Substitutions in a minibinder against a Streptomyces PqqD family protein

The target was a PqqD family protein from Streptomyces.

Target sequence: MESDDLWRNMRPVHDVVAAIESDGSLTLRHESGQEAFVCGPAGAVMWITLQRHGWRLGAAAQELGRLWSMDALWVRVVLGCWLENLLEEGLVMEV

Starting binder sequence: MSKEEEAKIAFKLGKYLYEETKEDIIGIYKRRGLSEEELEEILKIFDEKFEEMFENLEKKFEN

The two are predicted to dock like this:
């Protein structure tokens, strides 16, 4: 029950640029890179919500829980899985 | 925005969330070496939680 601390200090890597495409998907790319990582519309919402809350996982999870009428504990699991994939792709980092 | 339009948006986003999250969970747990049985159990719980989400959305937007 201490999942809030699992991702408490995640941030985008400093040169990652995010763009929301016309189909609602999210593209993440390094400024110097040619390849983009693509997330679907749910990823776009999660990225925007994290950015709005200064990348504070707990606050973002509470807002997403209200949006999706979903238990906040489960939202943290969902968000954590998504962030772990971004971490492996080098798009976010622990600080 | 009308309540009907809000409901359409909420269900559409919920459907995307379900599909994207399921793919994420499968990938992460396979990389961690979970057995097929362990993965099946996690996915059962996952499906139950999203079914609850969709039921809650229905109730939220009922007239």
């Amino acid at each position: 029950m201490e999942s809030d601390d699992l991702w408490r200090n995640m941030r985008p890597v400093h040169d990652v640029v995010a763009a929301i495409e016309s189909d609602g998907s999210l593209t993440l790319r390094h400024e110097s890179g040619q390849e983009a990582f693509v997330c679907g519309p749910a990823g776009a919402v999660m990225w925007i919500t994290l950015q709005r809350h200064g990348w504070r996982l707990g606050a973002a999870a509470q807002e997403l829980g209200r949006l999706w009428s979903m238990d906040a504990l489960w939202v943290r699991v969902v968000l954590g899985c998504w962030l772990e994939n971004l971490l492996e792709e080098g798009l976010v980092m622990e600080v | 925005m009308s309540k009907e339009e809000e409901a359409k948006i909420a269900f559409k986003l919920g459907k995307y969330l379900y599909e994207e999250t399921k793919e994420d969970i499968i990938g992460i747990y396979k990389r961690r070496g979970l057995s097929e049985e362990e993965l099946e159990e996690i996915l059962k719980i996952f499906d139950e939680k999203f079914e609850e989400m969709f039921e809650n959305l229905e109730k939220k937007f009922e007239n």

All structures, and all judgments of how a substitution affected binding, were computed rather than measured.

1. L17V shortened a leucine in the binder's first helix that rested against target A42 and W68. It made for a worse predicted binder than the starting design, which remained the baseline. The variant could not be placed reliably on the target. Valine probably lacked the reach to fill this nonpolar site.

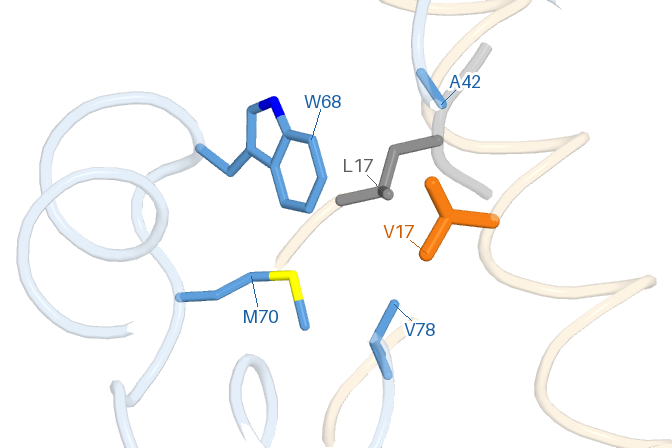
L17V near target A42, W68, M70 and V78, with the old side chain gray, the new one orange and target residues blue. These views use one predicted model apiece and draw its polar contacts as dashes; the discussion ignores those that don't recur across predictions.

2. I25W and I28N replaced two first-helix isoleucines, of which I25 touched target C81 and I28 lay across C81, E84 and N85. The pair was a predicted setback and was dropped. No dependable complex emerged. Crowding by tryptophan or loss of nonpolar packing with asparagine could have been responsible, but the two effects were not separated.

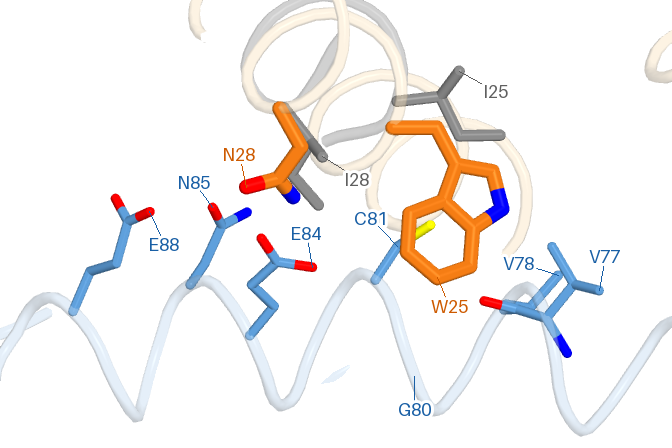
I25W and I28N, laid onto the baseline pose, near target C81, E84 and N85.

3. F46V and K49F altered two residues in the binder's second helix that both leaned on target W74. In silico, affinity declined relative to the baseline. The binding geometry was uncertain, but the result suggested that an aromatic ring at binder position 49 could not stand in for the original arrangement around the tryptophan.

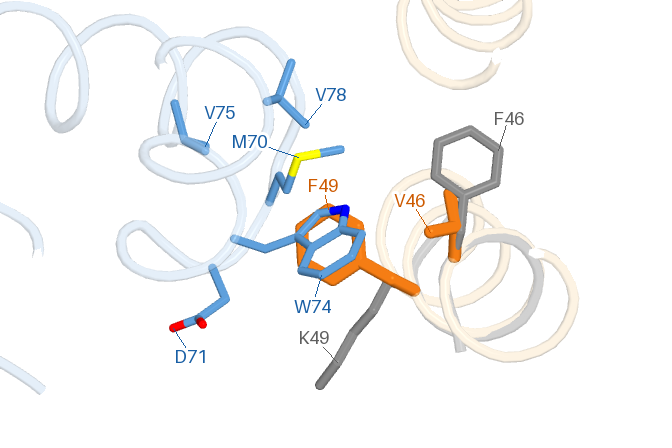
F46V and K49F, laid onto the baseline pose, near target M70, W74 and V78.

4. D24K reversed the charge of a first-helix aspartate that was hydrogen-bonded to target N85. Compared with the baseline, the variant showed a loss of predicted affinity. Its contacts could not be assigned with confidence. Lysine may have been too long to keep the short-range polar contact.

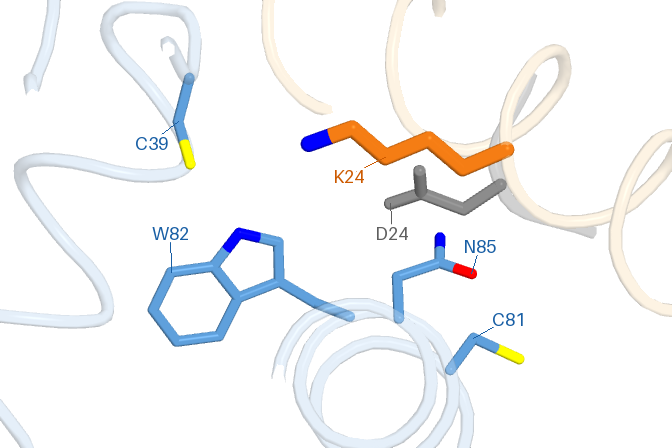
D24K, laid onto the baseline pose, near target C39, C81, W82 and N85.

5. Y16I replaced a first-helix tyrosine lying against target P41, and F50W enlarged a second-helix ring that met target M70 and V78. Together they made for a weaker binder in the prediction and were not kept. No trustworthy pose was obtained. Tryptophan may have overfilled its site, although a cost from the isoleucine could not be excluded.

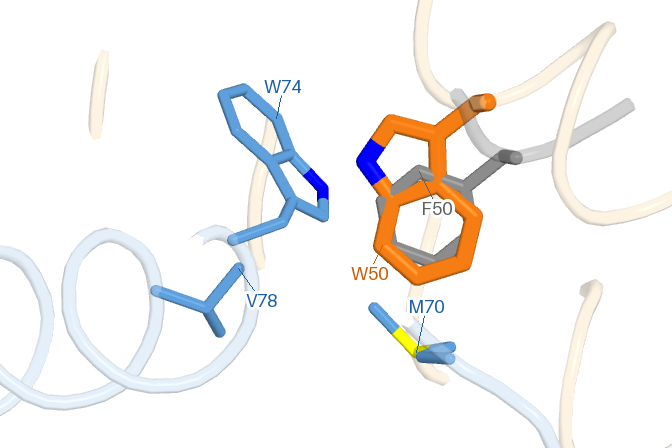
F50W beside target M70, W74 and V78.

6. L13I exchanged a first-helix leucine in contact with target V45 for its isomer. The computed result was a setback, leaving the starting design as the baseline. The variant had no well-defined bound position. Because size and hydrophobicity were conserved, shape was the likely cause: isoleucine branches closer to the backbone and packs differently from a helix.

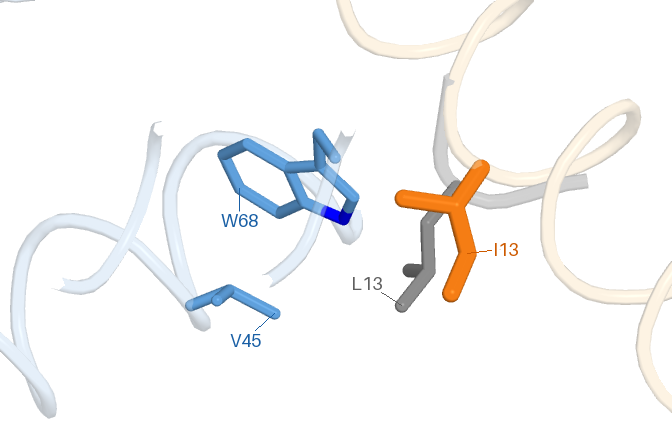
L13I beside target V45 and W68.

7. D24N turned the binder aspartate that bonded to target N85 into its neutral amide. In silico, affinity improved, and the variant became the baseline. Binder N24 kept a hydrogen bond to target N85, added one involving the backbone, and settled against C81 and W82. Elsewhere, binder L17 gained contact with target V78, and binder R31 traded its salt bridge to target E88 for packing. Binder E20 lost its bond to the target G40 backbone, and binder F50 lost contact with target M70. A compact, uncharged polar group probably suited this partly nonpolar site better than either aspartate or lysine.

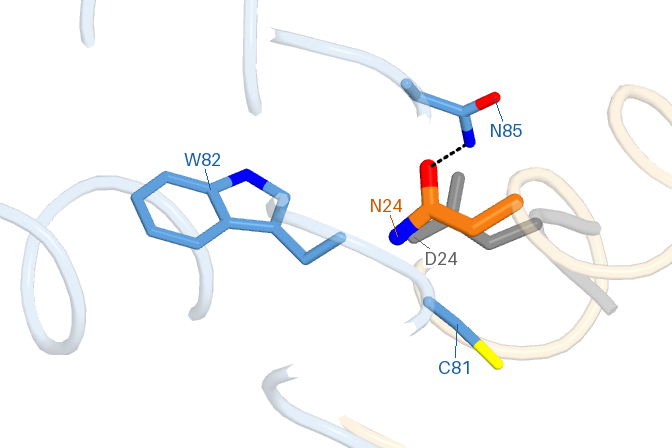
D24N beside target C81, W82 and N85.

8. L17A reduced to a methyl group the binder side chain that now touched target A42, W68 and V78. Compared with the D24N baseline, the variant showed a large loss of predicted affinity. No reliable complex was modelled. As with valine, the smaller residue presumably left a hydrophobic space unfilled.

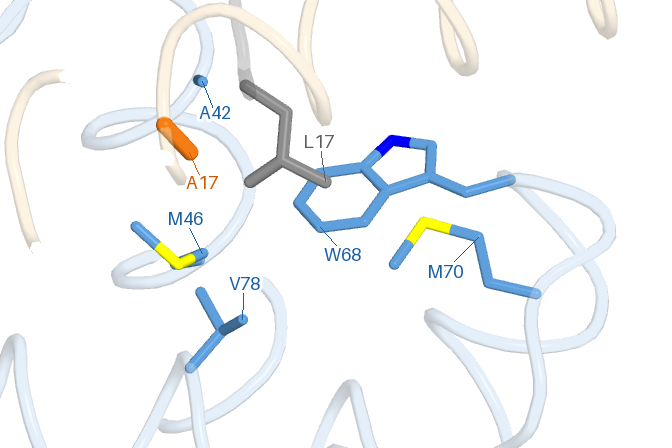
L17A among target A42, M46, W68, M70 and V78.

9. L17Q put a polar amide in place of the same leucine, against target A42, W68 and V78. This made for a much worse predicted binder. Its placement on the target was unresolved. Glutamine had ample length, so the site appeared to need nonpolar character as well as reach, consistent with the cost of burying an amide without hydrogen-bond partners.

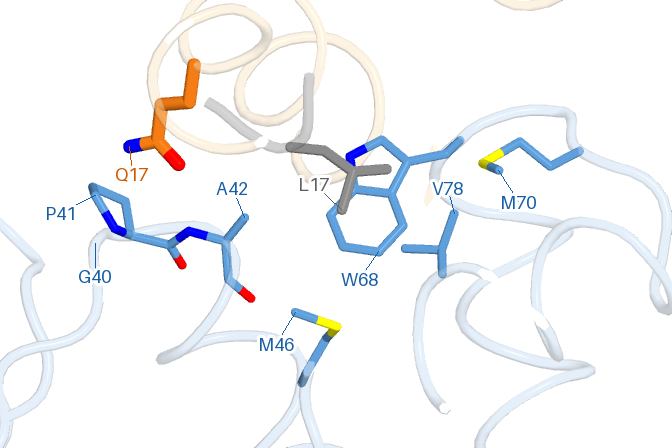
L17Q, laid onto the baseline pose, near target A42, M46, W68 and V78.

10. K49I replaced the second-helix lysine lying against target W74 with a branched hydrophobic residue. The prediction was a major setback, and lysine was retained. The new contacts could not be established. Lysine can lay its flexible chain along an indole ring and bring its charge near the aromatic face, an arrangement that isoleucine probably could not reproduce.

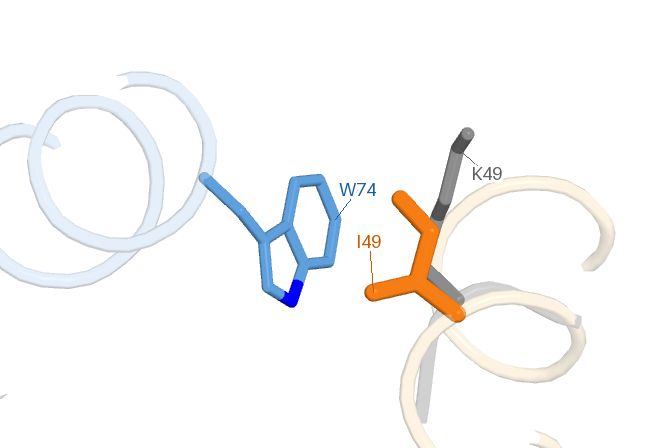
K49I, laid onto the baseline pose, beside target W74.

11. L13F and R31Q changed opposite ends of the first helix's binding face. In this baseline, binder L13 touched target L67, while binder R31 bonded to target N85 and rested on E88. Computed affinity fell far below that of the baseline. With no credible pose, the loss could not be apportioned between a bulkier ring at position 13 and a shorter, uncharged residue at position 31.

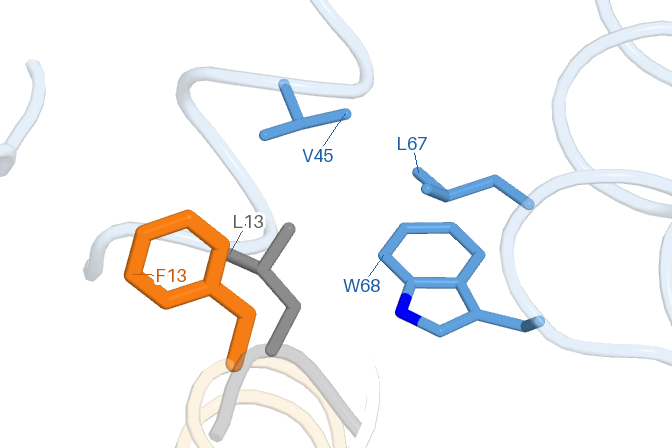
L13F, laid onto the baseline pose, near target V45, L67 and W68.

12. K60R replaced a lysine near the end of the binder's second helix that donated a hydrogen bond to the backbone of target R66. The variant showed a gain in predicted affinity, and K60R joined D24N in the baseline. Arginine preserved that bond and added others to the target's L67 backbone and to S69. As the charge was unchanged, the benefit likely came from the broad guanidinium group, which can engage several neighboring acceptors at once.

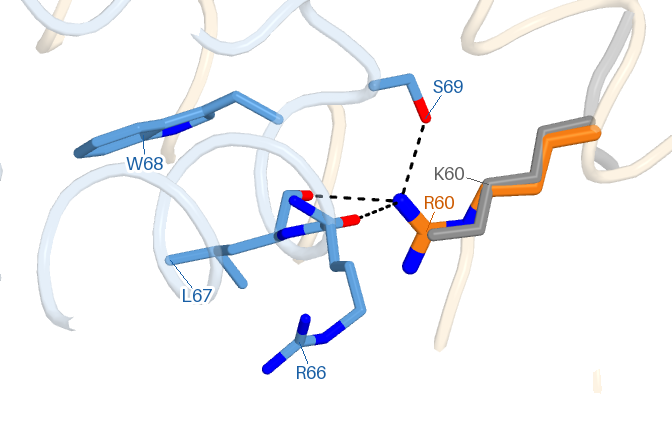
K60R beside target R66, L67, W68 and S69.

13. Y16P introduced proline where the binder's tyrosine met target P41. It made for a far worse predicted binder and was discarded. Proline only grazed target P41 and A42, and other contacts shifted. Binder A10 reached target L67, binder L13 reached target P41, and binder E20 regained its bond to the target G40 backbone. The backbone hydrogen bond between binder L13 and target W68 disappeared, as did the packing of binder L57 on target S69. Proline lacks a backbone amide hydrogen and probably distorted the first helix.

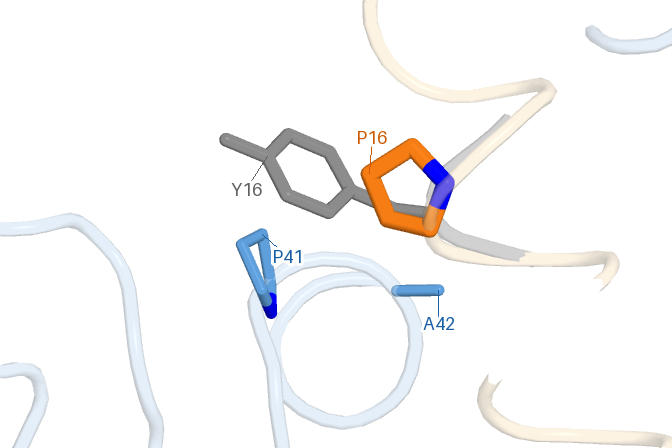
Y16P beside target P41 and A42.

14. L17R placed a charge where the binder's leucine now contacted target A42, M46, W68 and V78, and K49A trimmed the binder lysine next to target W74. The pair was a severe predicted setback, and the baseline stood. No convincing bound arrangement was found. Burying arginine and removing the packing against the tryptophan were both plausible causes, given the earlier single substitutions at these positions.

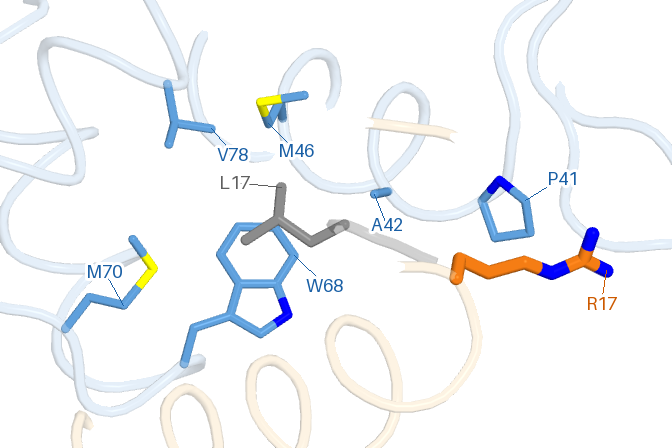
L17R, laid onto the baseline pose, near target A42, M46, W68 and V78.

15. Y29A removed a first-helix aromatic ring that had no persistent contact with the target. In silico, affinity improved over the baseline, and the substitution was carried forward. Alanine made no lasting contact either, so the interface contacts did not explain the gain.

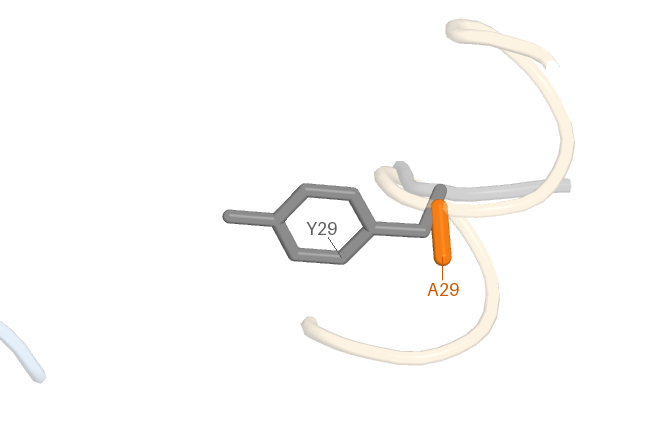
Y29A in the binder, with no target residue close enough to be drawn.

16. Y16A truncated the binder tyrosine on target P41, and G27K added a side chain at a first-helix position with no regular target contact. Compared with the baseline, the variant showed a gain in predicted affinity, and both substitutions were kept. Binder A16 still touched target P41, binder K27 lay against target N85, and binder R31 gained salt bridges to target E84 and E88. Both new residues favor helices, and lysine may also have complemented the nearby acidic surface, but neither could be credited alone. The tyrosine ring appeared dispensable here, supporting a backbone explanation for Y16P.

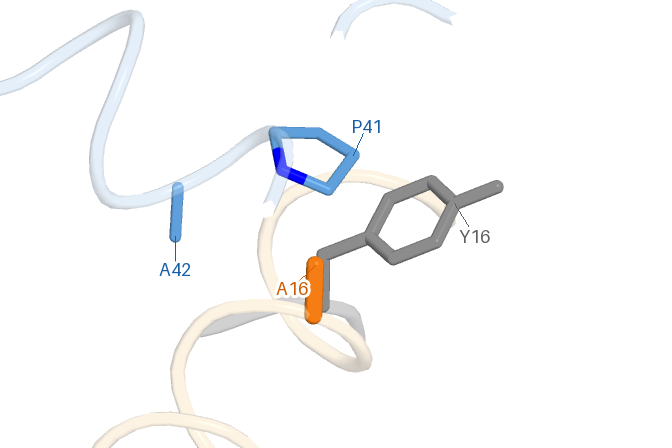
Y16A beside target P41 and A42.

The best design overall carried Y16A, D24N, G27K, Y29A and K60R. It was predicted to bind far better than the starting design, and its interface was modelled with confidence.

Final binder sequence: MSKEEEAKIAFKLGKALYEETKENIIKIAKRRGLSEEELEEILKIFDEKFEEMFENLEKRFEN

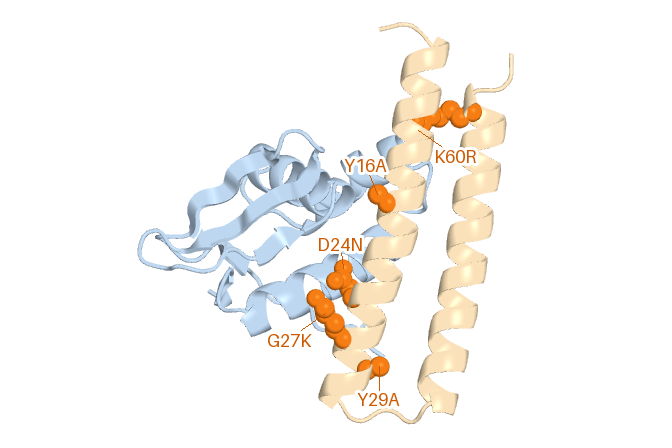
The final complex, with the target pale blue, the binder pale orange and the side chains that differ from the start as orange spheres.

Taken together, the predictions favored a closely fitted nonpolar center. Binder L17 sat among target A42, M46, W68 and V78, and no replacement tried matched it. Leucine was also preferred at binder position 13, against target V45 and W68. On the second helix, binder F50 and M53 covered the patch formed by target W68, M70 and V78, while binder I45, F46 and the long, flexible K49 gathered around target W74.

Around this center, the predictions favored well-placed polar groups: a small neutral amide at binder position 24 for target C81, W82 and N85, and arginine at position 60 for the target's R66 to S69 segment. In the final model, binder R31 and R32 supplied positive charge to the acidic patch of target E84 and E88, and binder E20 bonded to the backbone of target A42 and G43, although none of these was varied alone. Alanine at binder position 16 with lysine at 27 was favored as a pair, and alanine at 29 was favored for reasons that remained unclear.

The predictions disfavored smaller or polar residues at binder position 17, isoleucine at 13 or 49, lysine at 24 and proline at 16. Every variant that introduced a new aromatic side chain at the interface also fared worse, though always alongside a second substitution. The favored course was to preserve the existing hydrophobic fit and the helices beneath it, and to refine the hydrogen bonds and charges at its edges.